The target is a four-helix bundle copper-binding protein from Pseudomonadota.

Target sequence: MPGVRQTAALQGCIVDCLECYSLCKQEAMNRCLEAGGPHVRPDHFRLMDDCAGICRTAADFMLSSSSFYPKVCAVCAEICDACAQSCEDIGGMDDCARACRGCAQSCRRLELPPSRGQRFG

Starting binder sequence: NSKEEFKKAFKKLKKLFREFNEVAENPKSPGANEKLEEIEKEMIENLKKAGQSPEFVKKIKEMFEKLKKELKEAQSD

Structure prediction before any mutation:
Amino acid sequence: MPGVRQTAALQGCIVDCLECYSLCKQEAMNRCLEAGGPHVRPDHFRLMDDCAGICRTAADFMLSSSSFYPKVCAVCAEICDACAQSCEDIGGMDDCARACRGCAQSCRRLELPPSRGQRFG
Amino acid sequence: NSKEEFKKAFKKLKKLFREFNEVAENPKSPGANEKLEEIEKEMIENLKKAGQSPEFVKKIKEMFEKLKKELKEAQSD
């Protein structure tokens, strides 16, 4: 099952993306809106929304075996790092920050094409 | 609380995706079909608990249907 076997690394990233998407969406729409103040600062709130969107998109592309998933993962990693930093700067968002950092790490493993020795024949 | 239930759902999803990969790597192992059916049921349940949209759940179901077809083909040879 060559196509499914490649998903071993993709499966870990898909789960991390789903977790990050769900936490960013839940935190933005619940905790951040309820707390107000720095939690609803436009730059932070947009990063939370951007992060949720790109993580869902990355999971979709990986599930579809899109040849573009490495590029989507590269963008996802960048946005997840920015969102994690914003969560860390505000404080009190440890779960979200950790999920974003973990997702960025997983996406970085996939943002480069497979090594030259791993292509199908 | 709902946050704790959410965390449990993603911990289970991480485990289920690993088990899915193990079945995909060993398609002729005894009980592979039954294991895959069980993984699918649990994964769908936990995706819903984790708040995933019906559209995303459908994509996961399609992934499982594709693997079930591939398992049957590998077992016929």

However plausible they look, the structures and binding effects described here are computed predictions, not measurements.

## Q to M at position 52

The starting binder, our first template, has no reliable placement on the target, so its contacts are unknown. What happens if we change Q to M at position 52, in a loop?

Prediction: The change is computed to be neutral, and the template stays. Trading a polar amide for a hydrophobic side chain leaves the placement uncertain.

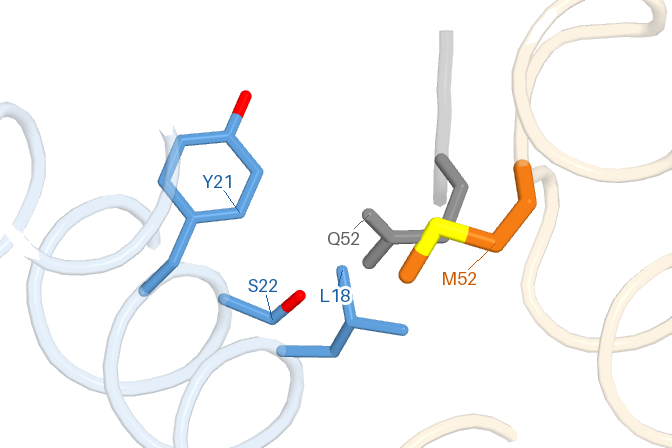
Q to M at position 52, with the old side chain in gray, the new one in orange and target residues L18, Y21 and S22 in blue. The close-ups each come from a single predicted structure, whose polar contacts are dashed; a bond that most other predictions lack is treated as absent in the text.

## K to L at position 14

Binder K14, in helix 1, has no known partner. How does K to L at position 14, which removes a positive charge, fare?

Prediction: Leucine is computed to be unfavorable, so lysine stays. With neither version reliably placed, contacts cannot explain why.

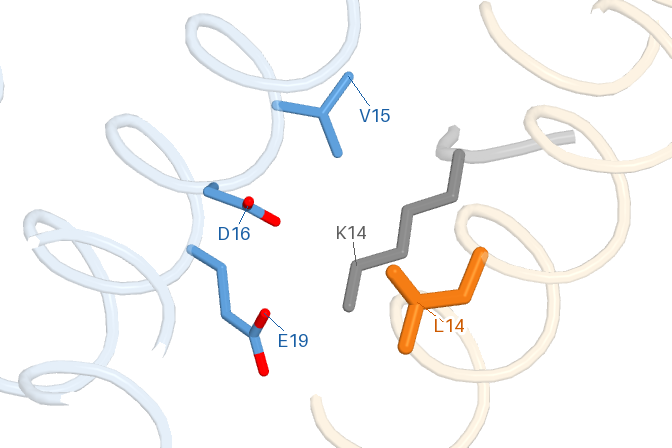
K to L at position 14, with target V15, D16 and E19.

## K to R at position 59

The contacts of binder K59, in helix 3, are also unknown. What does K to R at position 59 do?

Prediction: The effect is computed to be neutral, and the template is kept. Arginine spreads the same charge over a broader group, and the placement remains unresolved.

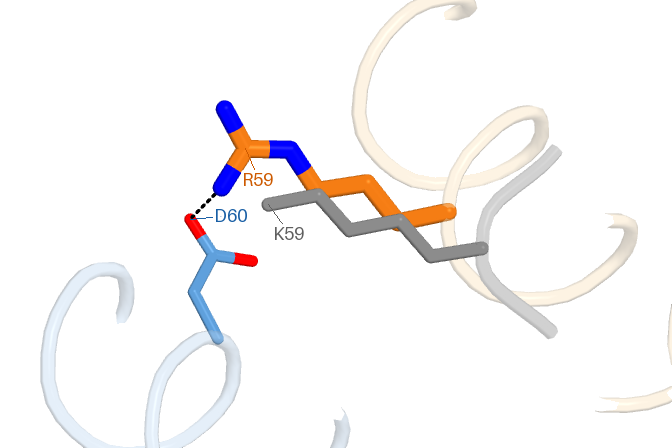
K to R at position 59, with target D60.

## P to Y at position 27

Binder P27 is a rigid loop residue with no assignable contacts. What follows from P to Y at position 27?

Prediction: This variant is computed to be about equal to the template and is set aside. A freer backbone and an aromatic ring do not settle where the binder sits.

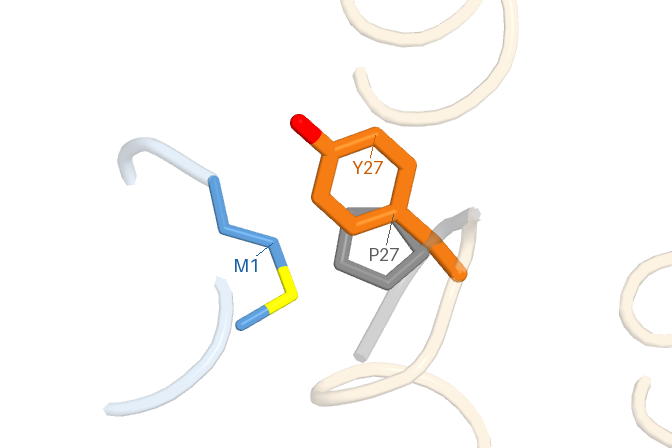
P to Y at position 27, with target M1 and the old binder overlaid on the new pose.

## K to V at position 14

Binder K14 still has no defined partner. How does K to V at position 14, which puts a short, branched side chain in helix 1, compare?

Prediction: Valine is computed to be unfavorable and is dropped. There are no dependable contacts to interpret, but since leucine also does worse, lysine's charge may matter here.

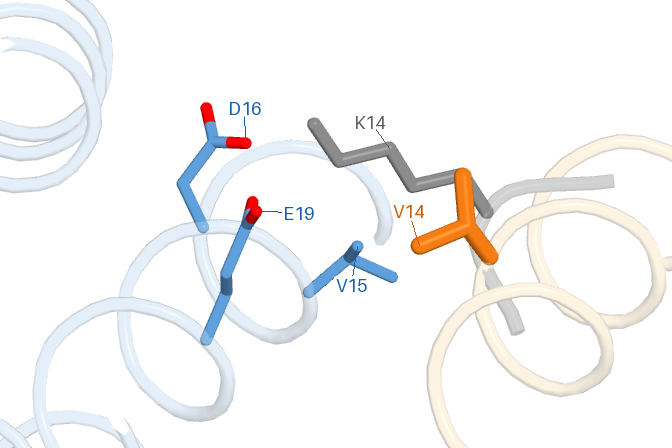
K to V at position 14, with target V15, D16 and E19.

## F to Q at position 17

Binder F17 is a bulky aromatic residue in helix 1, its contacts likewise unknown. What comes of F to Q at position 17?

Prediction: The change is computed to be strongly favorable, and this variant becomes the template. The binder now has a well-defined placement, with its Q17 lying against target G12 and hydrogen-bonding to the backbone of target A8. These small residues probably leave the backbone accessible to a slender amide, which can make a bond that phenylalanine cannot.

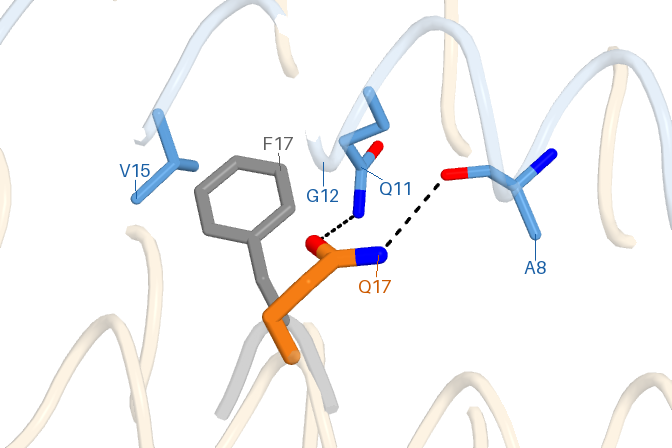
F to Q at position 17, with target A8, Q11, G12 and V15 and the old binder overlaid on the new pose.

## E to V at position 73

Binder E73, late in helix 3, makes no lasting contact with the target. Does E to V at position 73 matter?

Prediction: It is computed to be neutral and is not kept. Valine finds no steady partner either. Elsewhere, binder F56 and M63 meet target I14 and T7, respectively, while binder F6 leaves target S22, with little net effect.

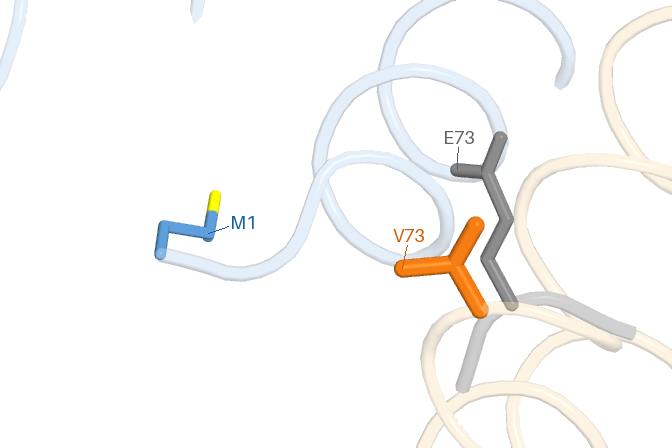
E to V at position 73, with target M1.

## Q to S at position 52

In this template, binder loop residue Q52 rests against target L18. What is the effect of Q to S at position 52?

Prediction: Shortening the side chain is computed to be neutral, so glutamine stays. Serine only grazes target L18, suggesting that close packing from this position adds little in this template.

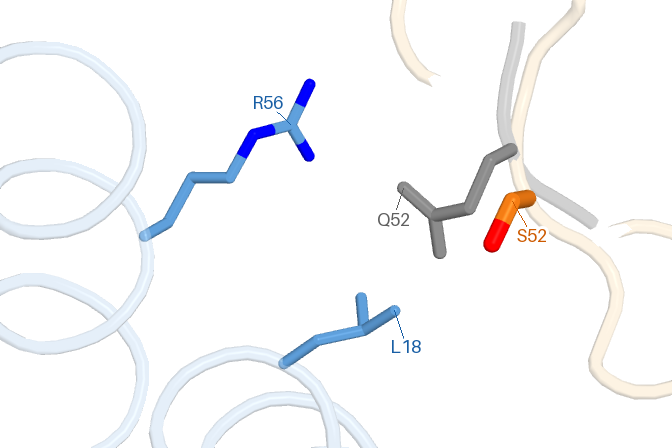
Q to S at position 52, with target L18 and R56.

## F to L at position 64

Binder F64, in helix 3, sits against target Q11. How does F to L at position 64, smaller but still hydrophobic, turn out?

Prediction: The variant is computed to be unfavorable and is discarded. Leucine still meets target Q11, as binder L67 now does, and binder M63 reaches target L63. However, binder K3 comes near target R31, another positive charge. That repulsion, or the loss of the broad ring, may outweigh the added packing.

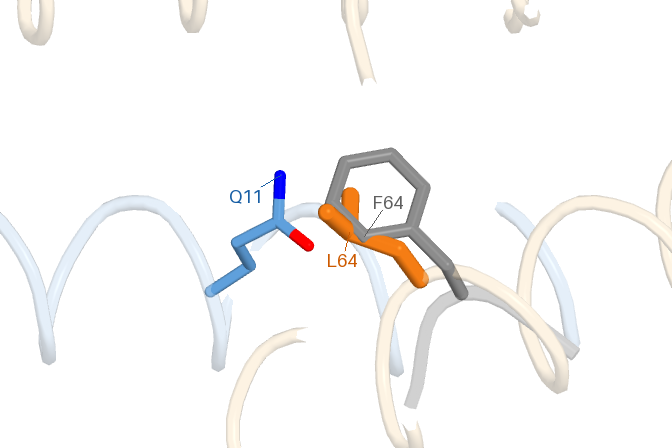
F to L at position 64, with target Q11.

## F to K at position 10

From helix 1, binder F10 leans on target L18 and E19. What happens with F to K at position 10, which replaces the ring with a positively charged chain?

Prediction: Lysine is computed to be strongly unfavorable, and the template stands. The binder loses its reliable placement. Although lysine could in principle pair with target E19, this spot appears to need the ring's nonpolar surface.

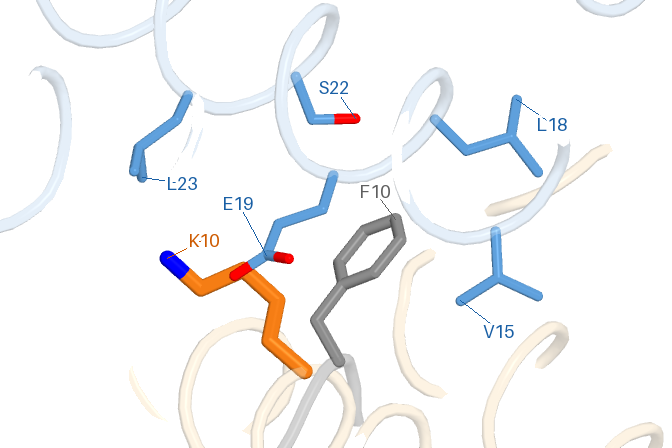
F to K at position 10, with target V15, L18, E19, S22 and L23.

## E to Q at position 25

Binder E25, in helix 1, lies against target R5. What does E to Q at position 25, keeping the shape without the charge, do?

Prediction: The outcome is computed to be neutral, and glutamate is retained. Glutamine only brushes target R5, while binder M43 gains contact with target Q11 and binder F6 parts from target S22. The charge seems dispensable in this template.

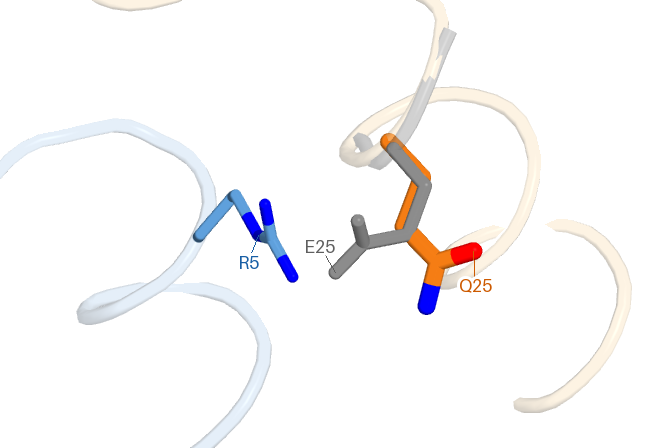
E to Q at position 25, with target R5.

## F to I at position 6

Binder F6, early in helix 1, contacts target S22 and Q26. Where does F to I at position 6 lead?

Prediction: Isoleucine is computed to be favorable and joins Q17 in the template. It makes only glancing contact with target S22, and binder M43 now meets target Q11. A smaller side chain beside this polar patch may let the binder settle more comfortably.

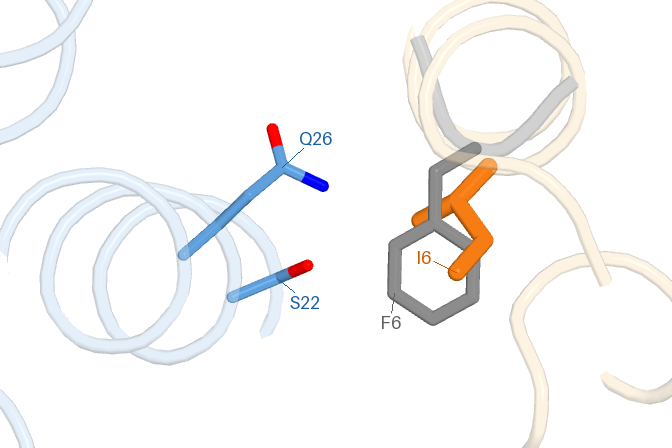
F to I at position 6, with target S22 and Q26.

## K to L at position 3

Near the start of helix 1, binder K3 touches target Q26. What should we expect from K to L at position 3?

Prediction: Computed to be favorable, this change is carried into the template. Leucine keeps the contact with target Q26, and binder K7 now lies against target L23. Leucine may pack better, and it removes a positive charge from a region near target R31, which could also help.

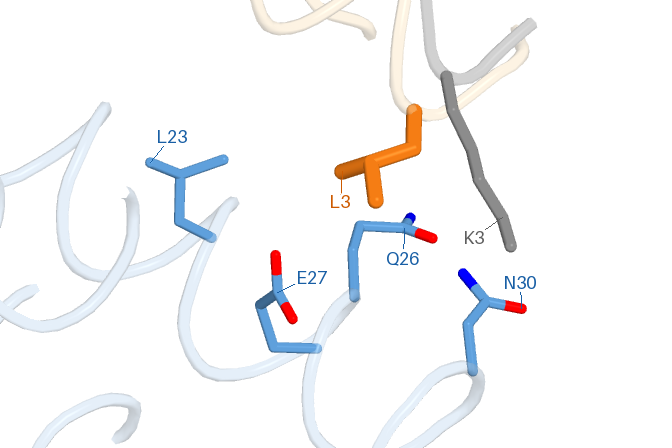
K to L at position 3, with target L23, Q26, E27 and N30.

## A to E at position 24

Binder A24, in helix 1, contacts target V4 and R5. How does A to E at position 24, adding length and a negative charge, fare?

Prediction: The change is computed to be strongly unfavorable, so alanine stays. Glutamate merely skims target A8. Binder Q17 loses a hydrogen bond to target Q11, and binder E25 loses its packing and salt bridge with target R5. The larger side chain probably does not fit and disturbs its neighbors.

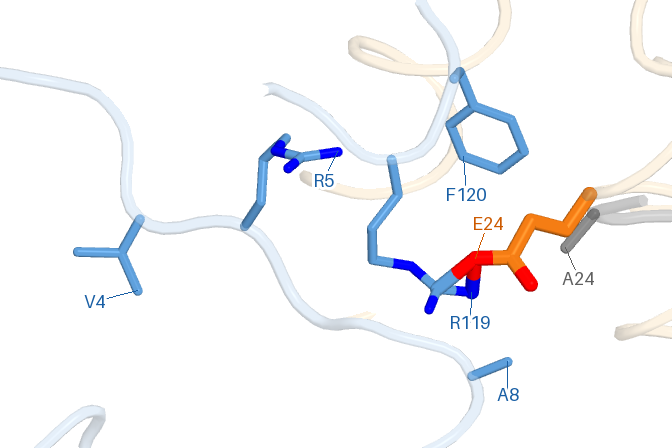
A to E at position 24, with target V4, R5, A8, R119 and F120.

## D to Q at position 77

Binder D77, at the C-terminus, has no regular partner on the target. Does D to Q at position 77 make a difference?

Prediction: Removing this charge is computed to be neutral, and the template is unchanged. Glutamine also makes no lasting contact, as expected for a position outside the interface.

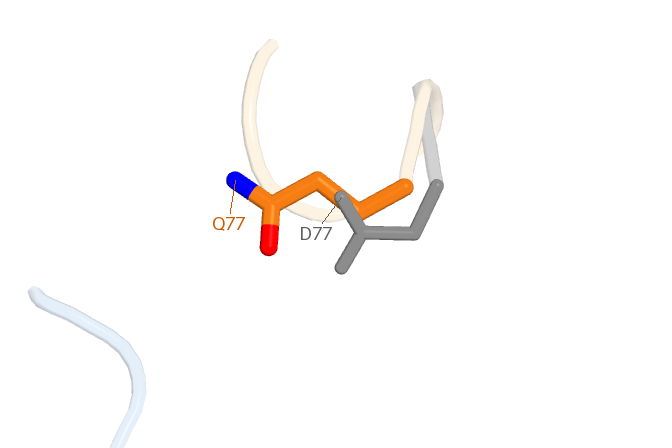
D to Q at position 77, with no target residue near enough to draw.

## F to L at position 64, revisited

The template now carries L3 and I6, and its F64 still rests on target Q11. What does F to L at position 64 do in this setting?

Prediction: Here it is computed to be strongly unfavorable, and phenylalanine stays. Leucine has no stable contact with the target. Binder L71 reaches target V4, but binder A24 leaves it, and target A8 loses both its hydrogen bond with binder Q17 and its packing with binder F20. Since binder K3 is gone, its repulsion cannot explain both results; more likely, the ring helps seat the binder.

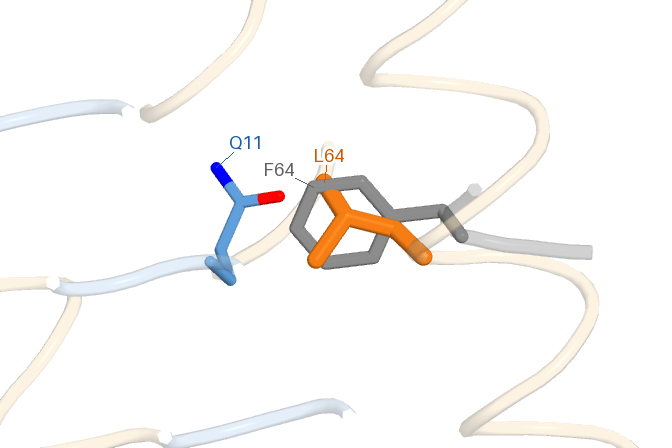
F to L at position 64 in the updated template, with target Q11.

## E to A at position 70

Binder E70, in helix 3, lies against target G3 and V4 and hydrogen-bonds to target T7. What follows from E to A at position 70?

Prediction: Alanine is computed to be unfavorable and is not adopted. It keeps only the contact with target V4, and binder F56 separates from target R56. Losing glutamate's reach and hydrogen bond is the likely cost.

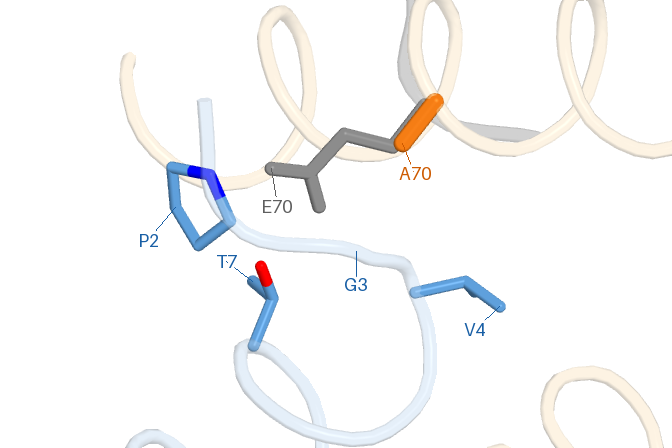
E to A at position 70, with target P2, G3, V4 and T7.

## F to I at position 56

Binder F56, in helix 3, touches target L18, R56 and L63. How does F to I at position 56 turn out?

Prediction: This change is computed to be favorable and enters the template. Isoleucine stays against target L18 and R56 but no longer reaches target L63, while binder Q52 switches its hydrogen bond from target R56 to S22. The more compact side chain may fit better and let the nearby loop shift.

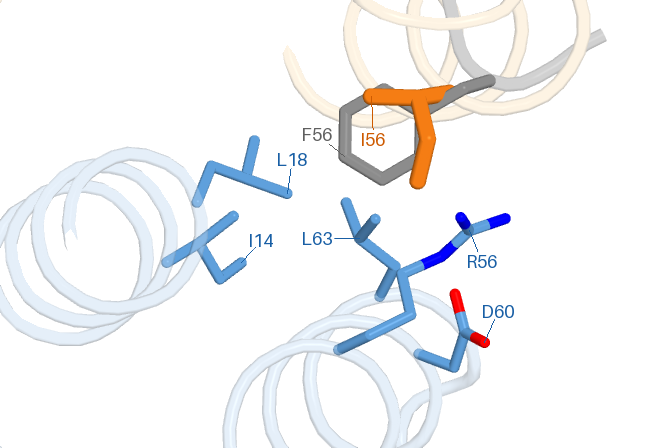
F to I at position 56, with target I14, L18, R56, D60 and L63.

## What the target wants

The best variant overall combines K to L at position 3, F to I at position 6, F to Q at position 17 and F to I at position 56. Relative to the start, it is computed to be strongly favorable, with a confidently modelled interface.

Its sequence: NSLEEIKKAFKKLKKLQREFNEVAENPKSPGANEKLEEIEKEMIENLKKAGQSPEIVKKIKEMFEKLKKELKEAQSD

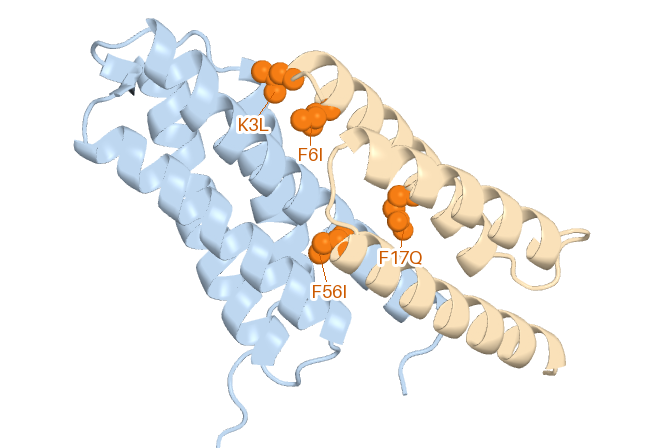
The whole final complex, with the target in pale blue, the binder in pale orange and the side chains that differ from the start as orange spheres.

The predictions favor an interface carried by binder helices 1 and 3. In helix 1, they favor glutamine at position 17, hydrogen-bonding to target Q11 and the backbone of target A8. They also favor phenylalanine at position 10, against target L18, E19 and S22, and a small alanine at position 24, against target V4 and R5. Binder K14 forms a salt bridge with target E19 in the final model, which may explain why both nonpolar replacements do worse.

Aliphatic side chains are preferred at binder positions 3 and 6, beside target Q26, and at position 56, beside target L18 and R56. Further along helix 3, the predictions favor an aromatic ring at position 64, against target Q11, and a glutamate at position 70 that can hydrogen-bond to target T7.

The changes tried at binder positions 25, 52, 73 and 77 make little computed difference, as do those at 27 and 59, though these two are tested only before the binder has a clear placement. For predicted binding, the things to avoid are lysine at position 10, a nonpolar residue at 14, a bulky ring at 17, a long charged side chain at 24, and smaller side chains at 64 and 70.